User: The target is a DUF4258 domain-containing protein from Hyphomicrobiales, possibly just one domain of it: MRKPLHFTLHAEPVMSERQLQRAWIERPVYEPEWREADPSGPPKERRYRRLPECDGRIVRVICLETETAIRIITAFLDRKARMPQ

The starting antibody Fv, numbered sequentially along each chain, is: VH: DVQLQESGPSLVKPSQTLSLTCSVTGDSISSKYWSWIRKFPGNRLEYMGYVDKKGNAYYNPSLKSRISITRDTSKNQYYLDLNSVTTEDTATYYCANHNSSYWGQGTLVTVSA VL: DIVLTQSPATLSVTPGNSVSLSCRASQSIFFILHWYQQKSHESPRLLIKYDSESASGIPSRFSGSGSGTDFTLSINSVETEDFGMYFCQQLNQNPHTFGGGTKLEIK

Here is the predicted structure of the unmutated complex.
Amino acid sequence: MRKPLHFTLHAEPVMSERQLQRAWIERPVYEPEWREADPSGPPKERRYRRLPECDGRIVRVICLETETAIRIITAFLDRKARMPQ
Amino acid sequence: DVQLQESGPSLVKPSQTLSLTCSVTGDSISSKYWSWIRKFPGNRLEYMGYVDKKGNAYYNPSLKSRISITRDTSKNQYYLDLNSVTTEDTATYYCANHNSSYWGQGTLVTVSA
Amino acid sequence: DIVLTQSPATLSVTPGNSVSLSCRASQSIFFILHWYQQKSHESPRLLIKYDSESASGIPSRFSGSGSGTDFTLSINSVETEDFGMYFCQQLNQNPHTFGGGTKLEIK
């Protein structure tokens, strides 16, 4: 079963300003190409995926997974991200 | 269920190293993050640090040069070493899982000459 | 470090009445805040995780709300076993700091 995504009050305005569709957030969250701990430490993490919908650019989603949901904190196109070997 | 239990000395002299053990049952320490937290007289809580799934540690900068958190996965234990203690390190020490849903019972460590 | 300011320091209440405890962060921690209860001679007990999610086995009279910098723990119809210390903790940024606590005592 897929956990529901809950967008924070912070995430909604950011996504609107950056013109990020929810589908572009959902794919990295559910089907990340890679993930790593956020530099601020657990429980936050970063999930990444290259998306054809975004001209092959990489979307980074900062999120926190609880027992009941995956909470979306913010997202953006990450021009510096590089898939680990 | 997951259970954590602290063990170690209750009295440590100034300038010595405080060494504590947390024994974990009901979960593997290699699969989670595990923390040390202390409570000073006067009800102030201080987050000391954690050890991650790979055995790497994060330390509160306030303790950086004095603290070490390590683990032994074969014994399912993790450890606190606090060097060069002073009376200001007198506190109740707790081990806890990282999201702090499980806590040990706490052990009072007094630093006194 | 992120500073959590809890208020009031002491809150006196008659059993049966409802109370709200405040935790204010020095910068946004989004929703990444836990609430704990600690009674005398006991370890802290997780009440609320991630602002508003009840921990396992916690009575429904406890609830959390807020976001960003302002967070509240509400206790509806306080019971005699609820008296003790209450702490908030942020987990948004290392070190995962705690608030100074609120003592809930009988009026």

Where is the site?

Expert: It spans the target's S40–K44 and T66–T68 loops, with T8 and the strand residues L64, R71 and I73. VH meets target P42, and VL covers the wider surface. All structures and binding changes here are a computational model's predictions, not measurements.

User: I'm planning to introduce VH N56→S. What happens to binding?

Expert: Predicted binding stays put. Neither side chain makes lasting contact with the target from this CDR-H2 position. VL I32 slips off target P43, at no apparent cost. The starting design remains the running best.

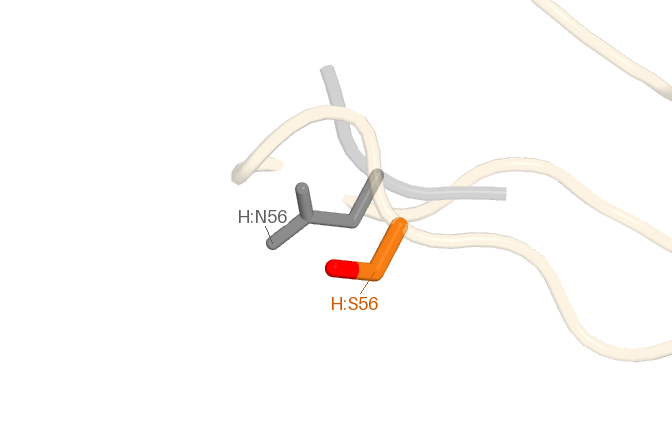
VH N56→S, with the old side chain gray and the new one orange; target residues, blue in these close-ups, are too distant to appear here. Here and below, any dashes link polar atoms that lie close in one sampled model; the text counts only contacts that most of the models share.

User: Does the VL F30→W/Y50→R/E53→L variant hold on to the target more tightly?

Expert: Seemingly not; its predicted grip loosens sharply, and we drop it. Originally, VL F30 rests on target H10 and I73, and VL Y50 on target L64 and T66. VL E53 hydrogen-bonds to target T66 and forms a salt bridge with target R71. The variant has no reliable pose. Removing an acid and adding an arginine near R71 could be unfavorable, but no edit can be singled out.

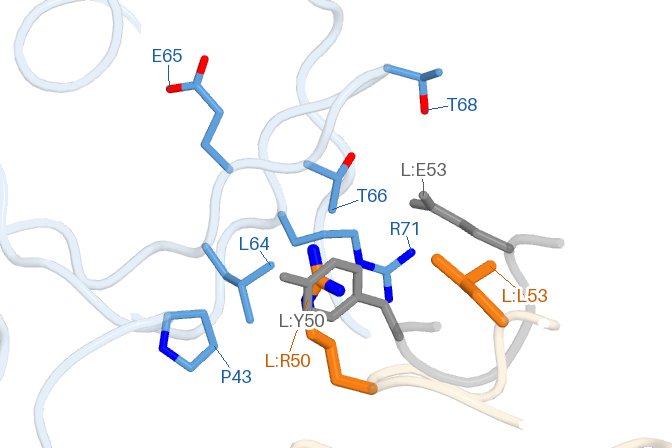
VL Y50→R/E53→L, with target P43, L64, T66, T68 and R71.

User: What happens to binding when the binder carries VL I32→Y?

Expert: It probably deteriorates severely, so isoleucine stays. In CDR-L1, it nestles against target P43, K44 and L64. The model cannot confidently place the tyrosine variant; the ring may be too bulky for that space.

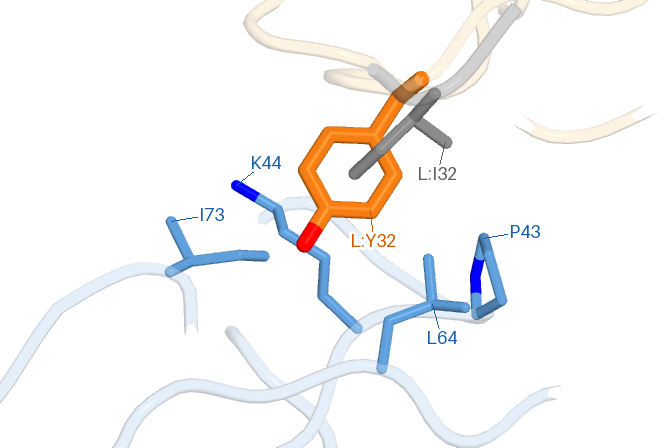
VL I32→Y laid onto the earlier pose, with target P43, K44, L64 and I73.

User: Tell me what VL F30→Y/S52→P/N92→R does to affinity.

Expert: It lowers predicted affinity greatly, and the set is discarded. Besides changing the ring against target H10 and I73, it alters VL S52, which grazes target R71, and VL N92, which hydrogen-bonds to target S40 and K44. No dependable pose emerges. Proline might distort CDR-L2, or arginine might repel K44, but this round cannot separate them.

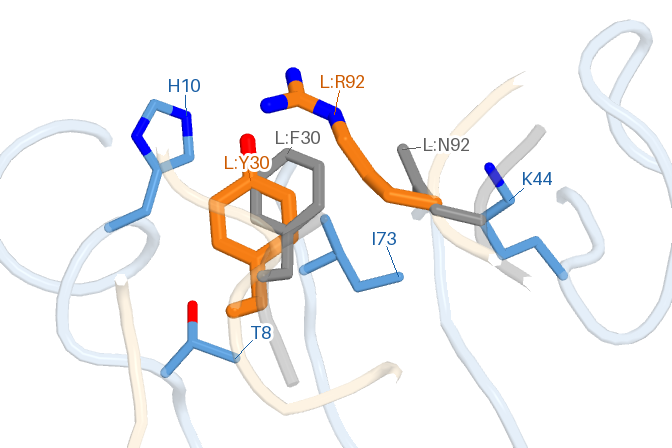
VL F30→Y/N92→R, with target T8, H10, K44 and I73.

User: Any binding benefit from VL L91→F?

Expert: No predicted benefit, no harm. The CDR-L3 leucine lies against target P43, while phenylalanine finds no stable contact. VL I32 also leaves P43, and the hydrogen bonds from VL N92 to target S40 and VL H96 to target P42 disappear. The contacts don't explain why those losses cost so little. We keep leucine.

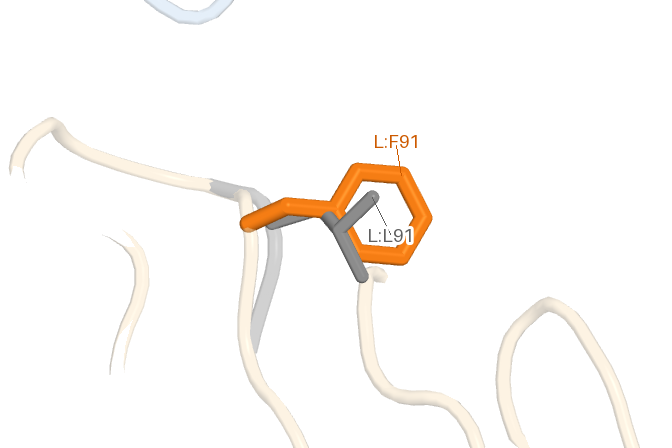
VL L91→F, with the old binder laid onto the new pose and no target residue near enough to draw.

User: Suppose I introduce VH H98→Y. What happens?

Expert: Modelled binding stays put, so the edit isn't kept. Both CDR-H3 rings press on target P42, and tyrosine adds a hydrogen bond to its backbone. However, VH Y50 loses target P42, VL I32 loses target P43, and VL N94 loses its backbone bond with target S40. Gain and losses may cancel.

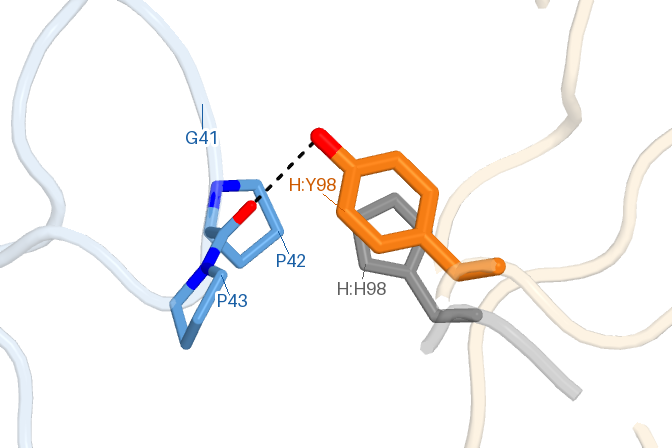
VH H98→Y, with target G41, P42 and P43.

User: Does the VL H96→L variant hold on more tightly?

Expert: Seemingly not; its predicted grip stays similar. The CDR-L3 histidine hydrogen-bonds to the backbone of target P42. Leucine's side chain cannot do that and makes no lasting contact, yet this design appears to tolerate the loss. The running best is unchanged.

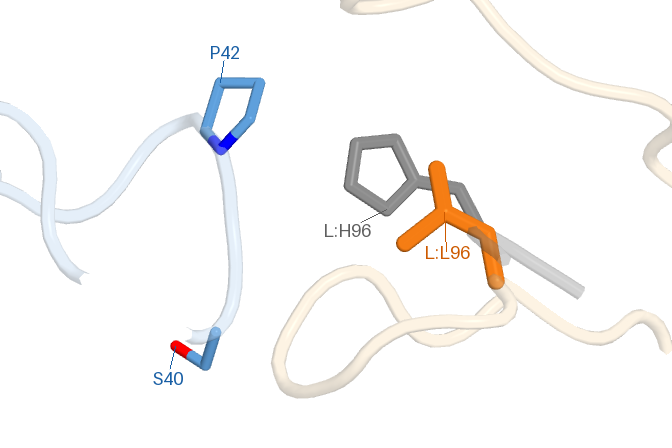
VL H96→L, with target S40 and P42.

User: What happens when the binder carries VL F31→D?

Expert: Binding probably deteriorates, so phenylalanine stays. Its CDR-L1 ring covers target T8, L64 and R71. Aspartate might seem a good partner for the arginine, but the variant's pose is uncertain. A short, charged side chain likely cannot replace that broad nonpolar packing.

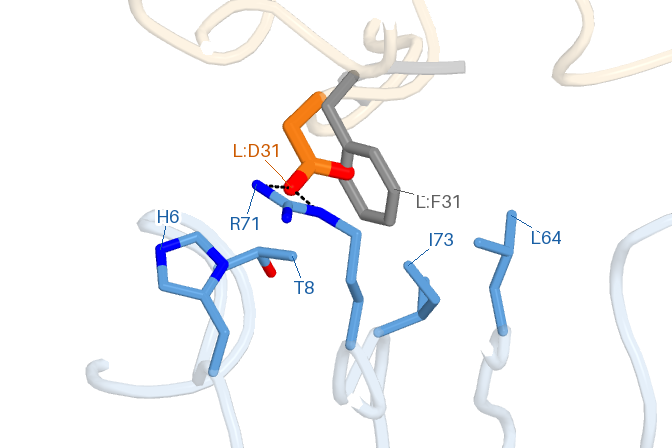
VL F31→D, with target H6, T8, L64, R71 and I73.

User: Tell me what VH K53→P/H98→L with VL F30→Y does to affinity.

Expert: It raises predicted affinity, making this the running best. VH position 53 has no regular target contact before or after. VH L98 takes over the packing on target P42, and VL Y30 keeps target H10 and I73. Leucine may suit the nonpolar proline, and VH P53 may stiffen CDR-H2, but the credit belongs to the set. Evidently VL Y30 can be accommodated, despite the earlier combination's result.

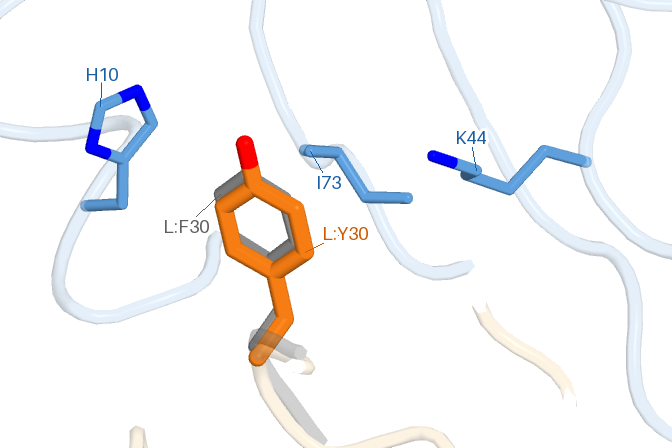
VL F30→Y, with target H10, K44 and I73.

User: Any benefit from following that with VL Y30→L?

Expert: Yes, a predicted benefit, and we carry it forward. Leucine keeps target I73 but gives up target H10. Elsewhere, VL F31 loses a contact with I73, and VH L98 now also reaches target P43. The smaller side chain may let the binder settle better against the proline pair.

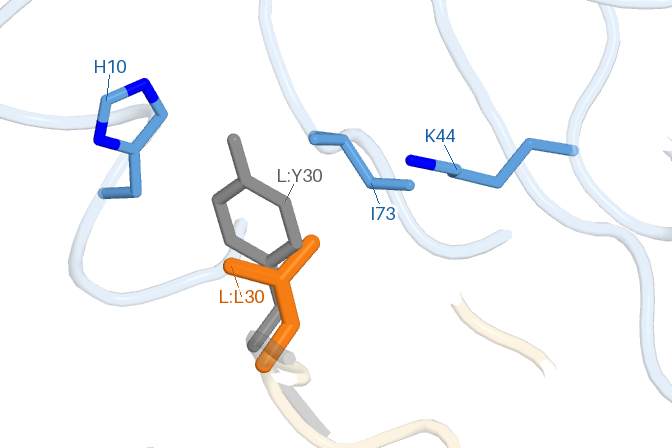
VL Y30→L, with target H10, K44 and I73.

User: I'm planning VH K32→D. What happens?

Expert: Binding is expected to stay put. Neither residue engages the target from this CDR-H1 position, which may be why reversing the charge matters little. VL Y50 picks up target P43 without a clear gain, and lysine stays.

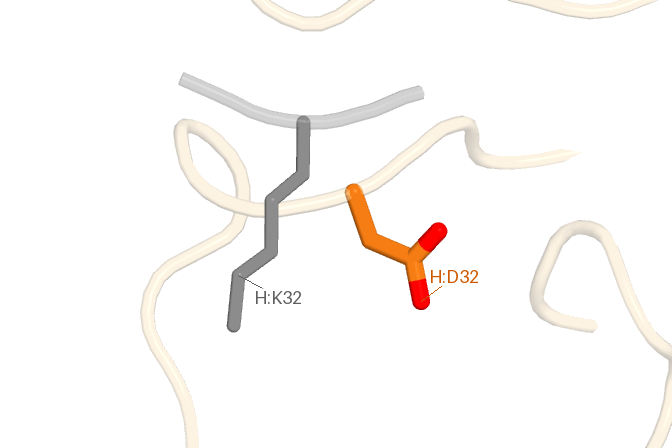
VH K32→D, with no target residue within drawing range.

User: Does the VH N99→T variant hold on more tightly?

Expert: Seemingly yes, in the model, and it becomes the running best. Neither residue touches the target consistently, so contacts don't explain the gain. Threonine might help shape CDR-H3 beside VH L98, but that is conjecture.

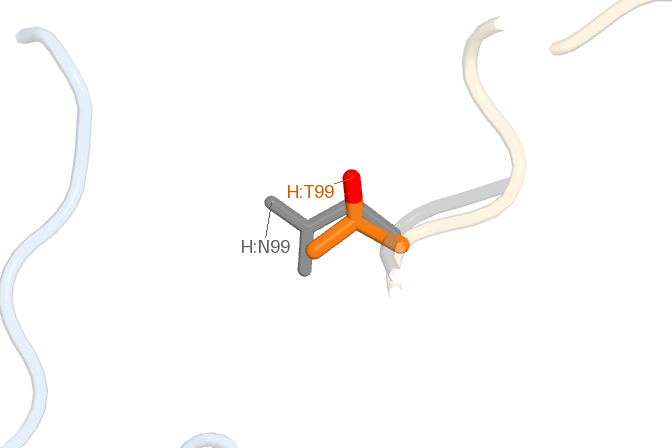
VH N99→T, with no target residue close enough to show.

User: What happens when this newer binder carries VL H96→L?

Expert: Binding probably deteriorates, so histidine stays. The hydrogen bond to target P42's backbone disappears as before, but now VH L98 also loses target P43. The histidine may help hold the loop where L98 can reach it, which would explain why a once neutral edit now has a cost.

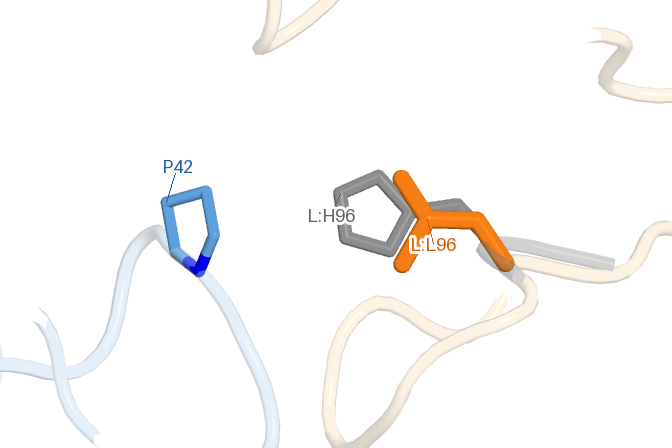
VL H96→L, with target P42.

User: Tell me what VH Y50→F does to affinity.

Expert: It lowers predicted affinity, and we keep tyrosine. Either CDR-H2 ring sits against target P42, and VL F31 even regains target I73. The contacts leave the decline unexplained, though the missing hydroxyl might support neighboring binder loops.

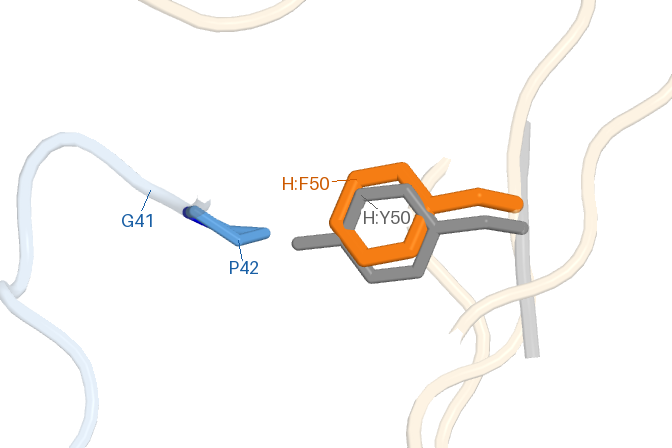
VH Y50→F, with target G41 and P42.

User: Any benefit from VL N92→R alone?

Expert: None. It's a predicted liability, so asparagine stays. In the running best, VL N92 hydrogen-bonds to target K44 through both backbone and side chain. Arginine keeps only the backbone bond and brings positive charge close to the lysine. The lost bond and repulsion probably both hurt.

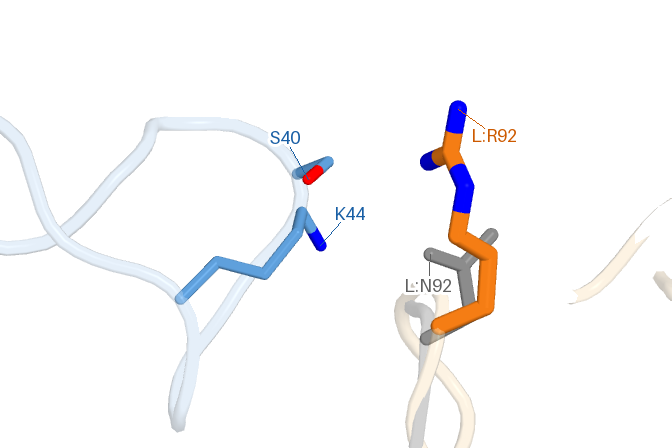
VL N92→R, with target S40 and K44.

User: Which design is best overall?

Expert: The one carrying VH K53→P/H98→L/N99→T and VL F30→L. It has a confidently modelled interface and is predicted to bind far better than the start: VH: DVQLQESGPSLVKPSQTLSLTCSVTGDSISSKYWSWIRKFPGNRLEYMGYVDPKGNAYYNPSLKSRISITRDTSKNQYYLDLNSVTTEDTATYYCANLTSSYWGQGTLVTVSA VL: DIVLTQSPATLSVTPGNSVSLSCRASQSILFILHWYQQKSHESPRLLIKYDSESASGIPSRFSGSGSGTDFTLSINSVETEDFGMYFCQQLNQNPHTFGGGTKLEIK

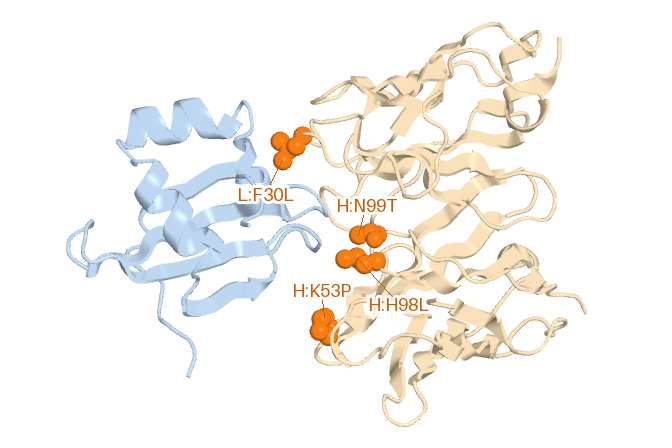
The final complex, with the target pale blue, the binder pale orange and side chains that differ from the start as orange spheres.

User: So what does this target want from a binder?

Expert: The predictions favor nonpolar packing around target P42 and P43, supplied by VH Y33, Y50 and L98 and VL Y50 and L91, with tyrosine preferred to phenylalanine at VH 50. On the patch formed by target T8, L64 and I73, they favor leucine over tyrosine at VL 30, a ring at VL 31 and compact isoleucine at VL 32.

Polar partners complete the modelled interface. VL N92 bonds to target K44, and VL N94 and H96 to the backbone of target S40 and P42. VL K49 pairs with target E67, and VL E53 with target R71, T66 and T68, although neither is tested alone. Away from the contacts, threonine is favored at VH 99, while VH P53 is supported only in combination.

The predictions argue against tyrosine's bulk at VL 32, an acid at VL 31, positive charge at VL 92 beside target K44, and giving up VL H96's hydrogen bond once VH L98 packs on both prolines.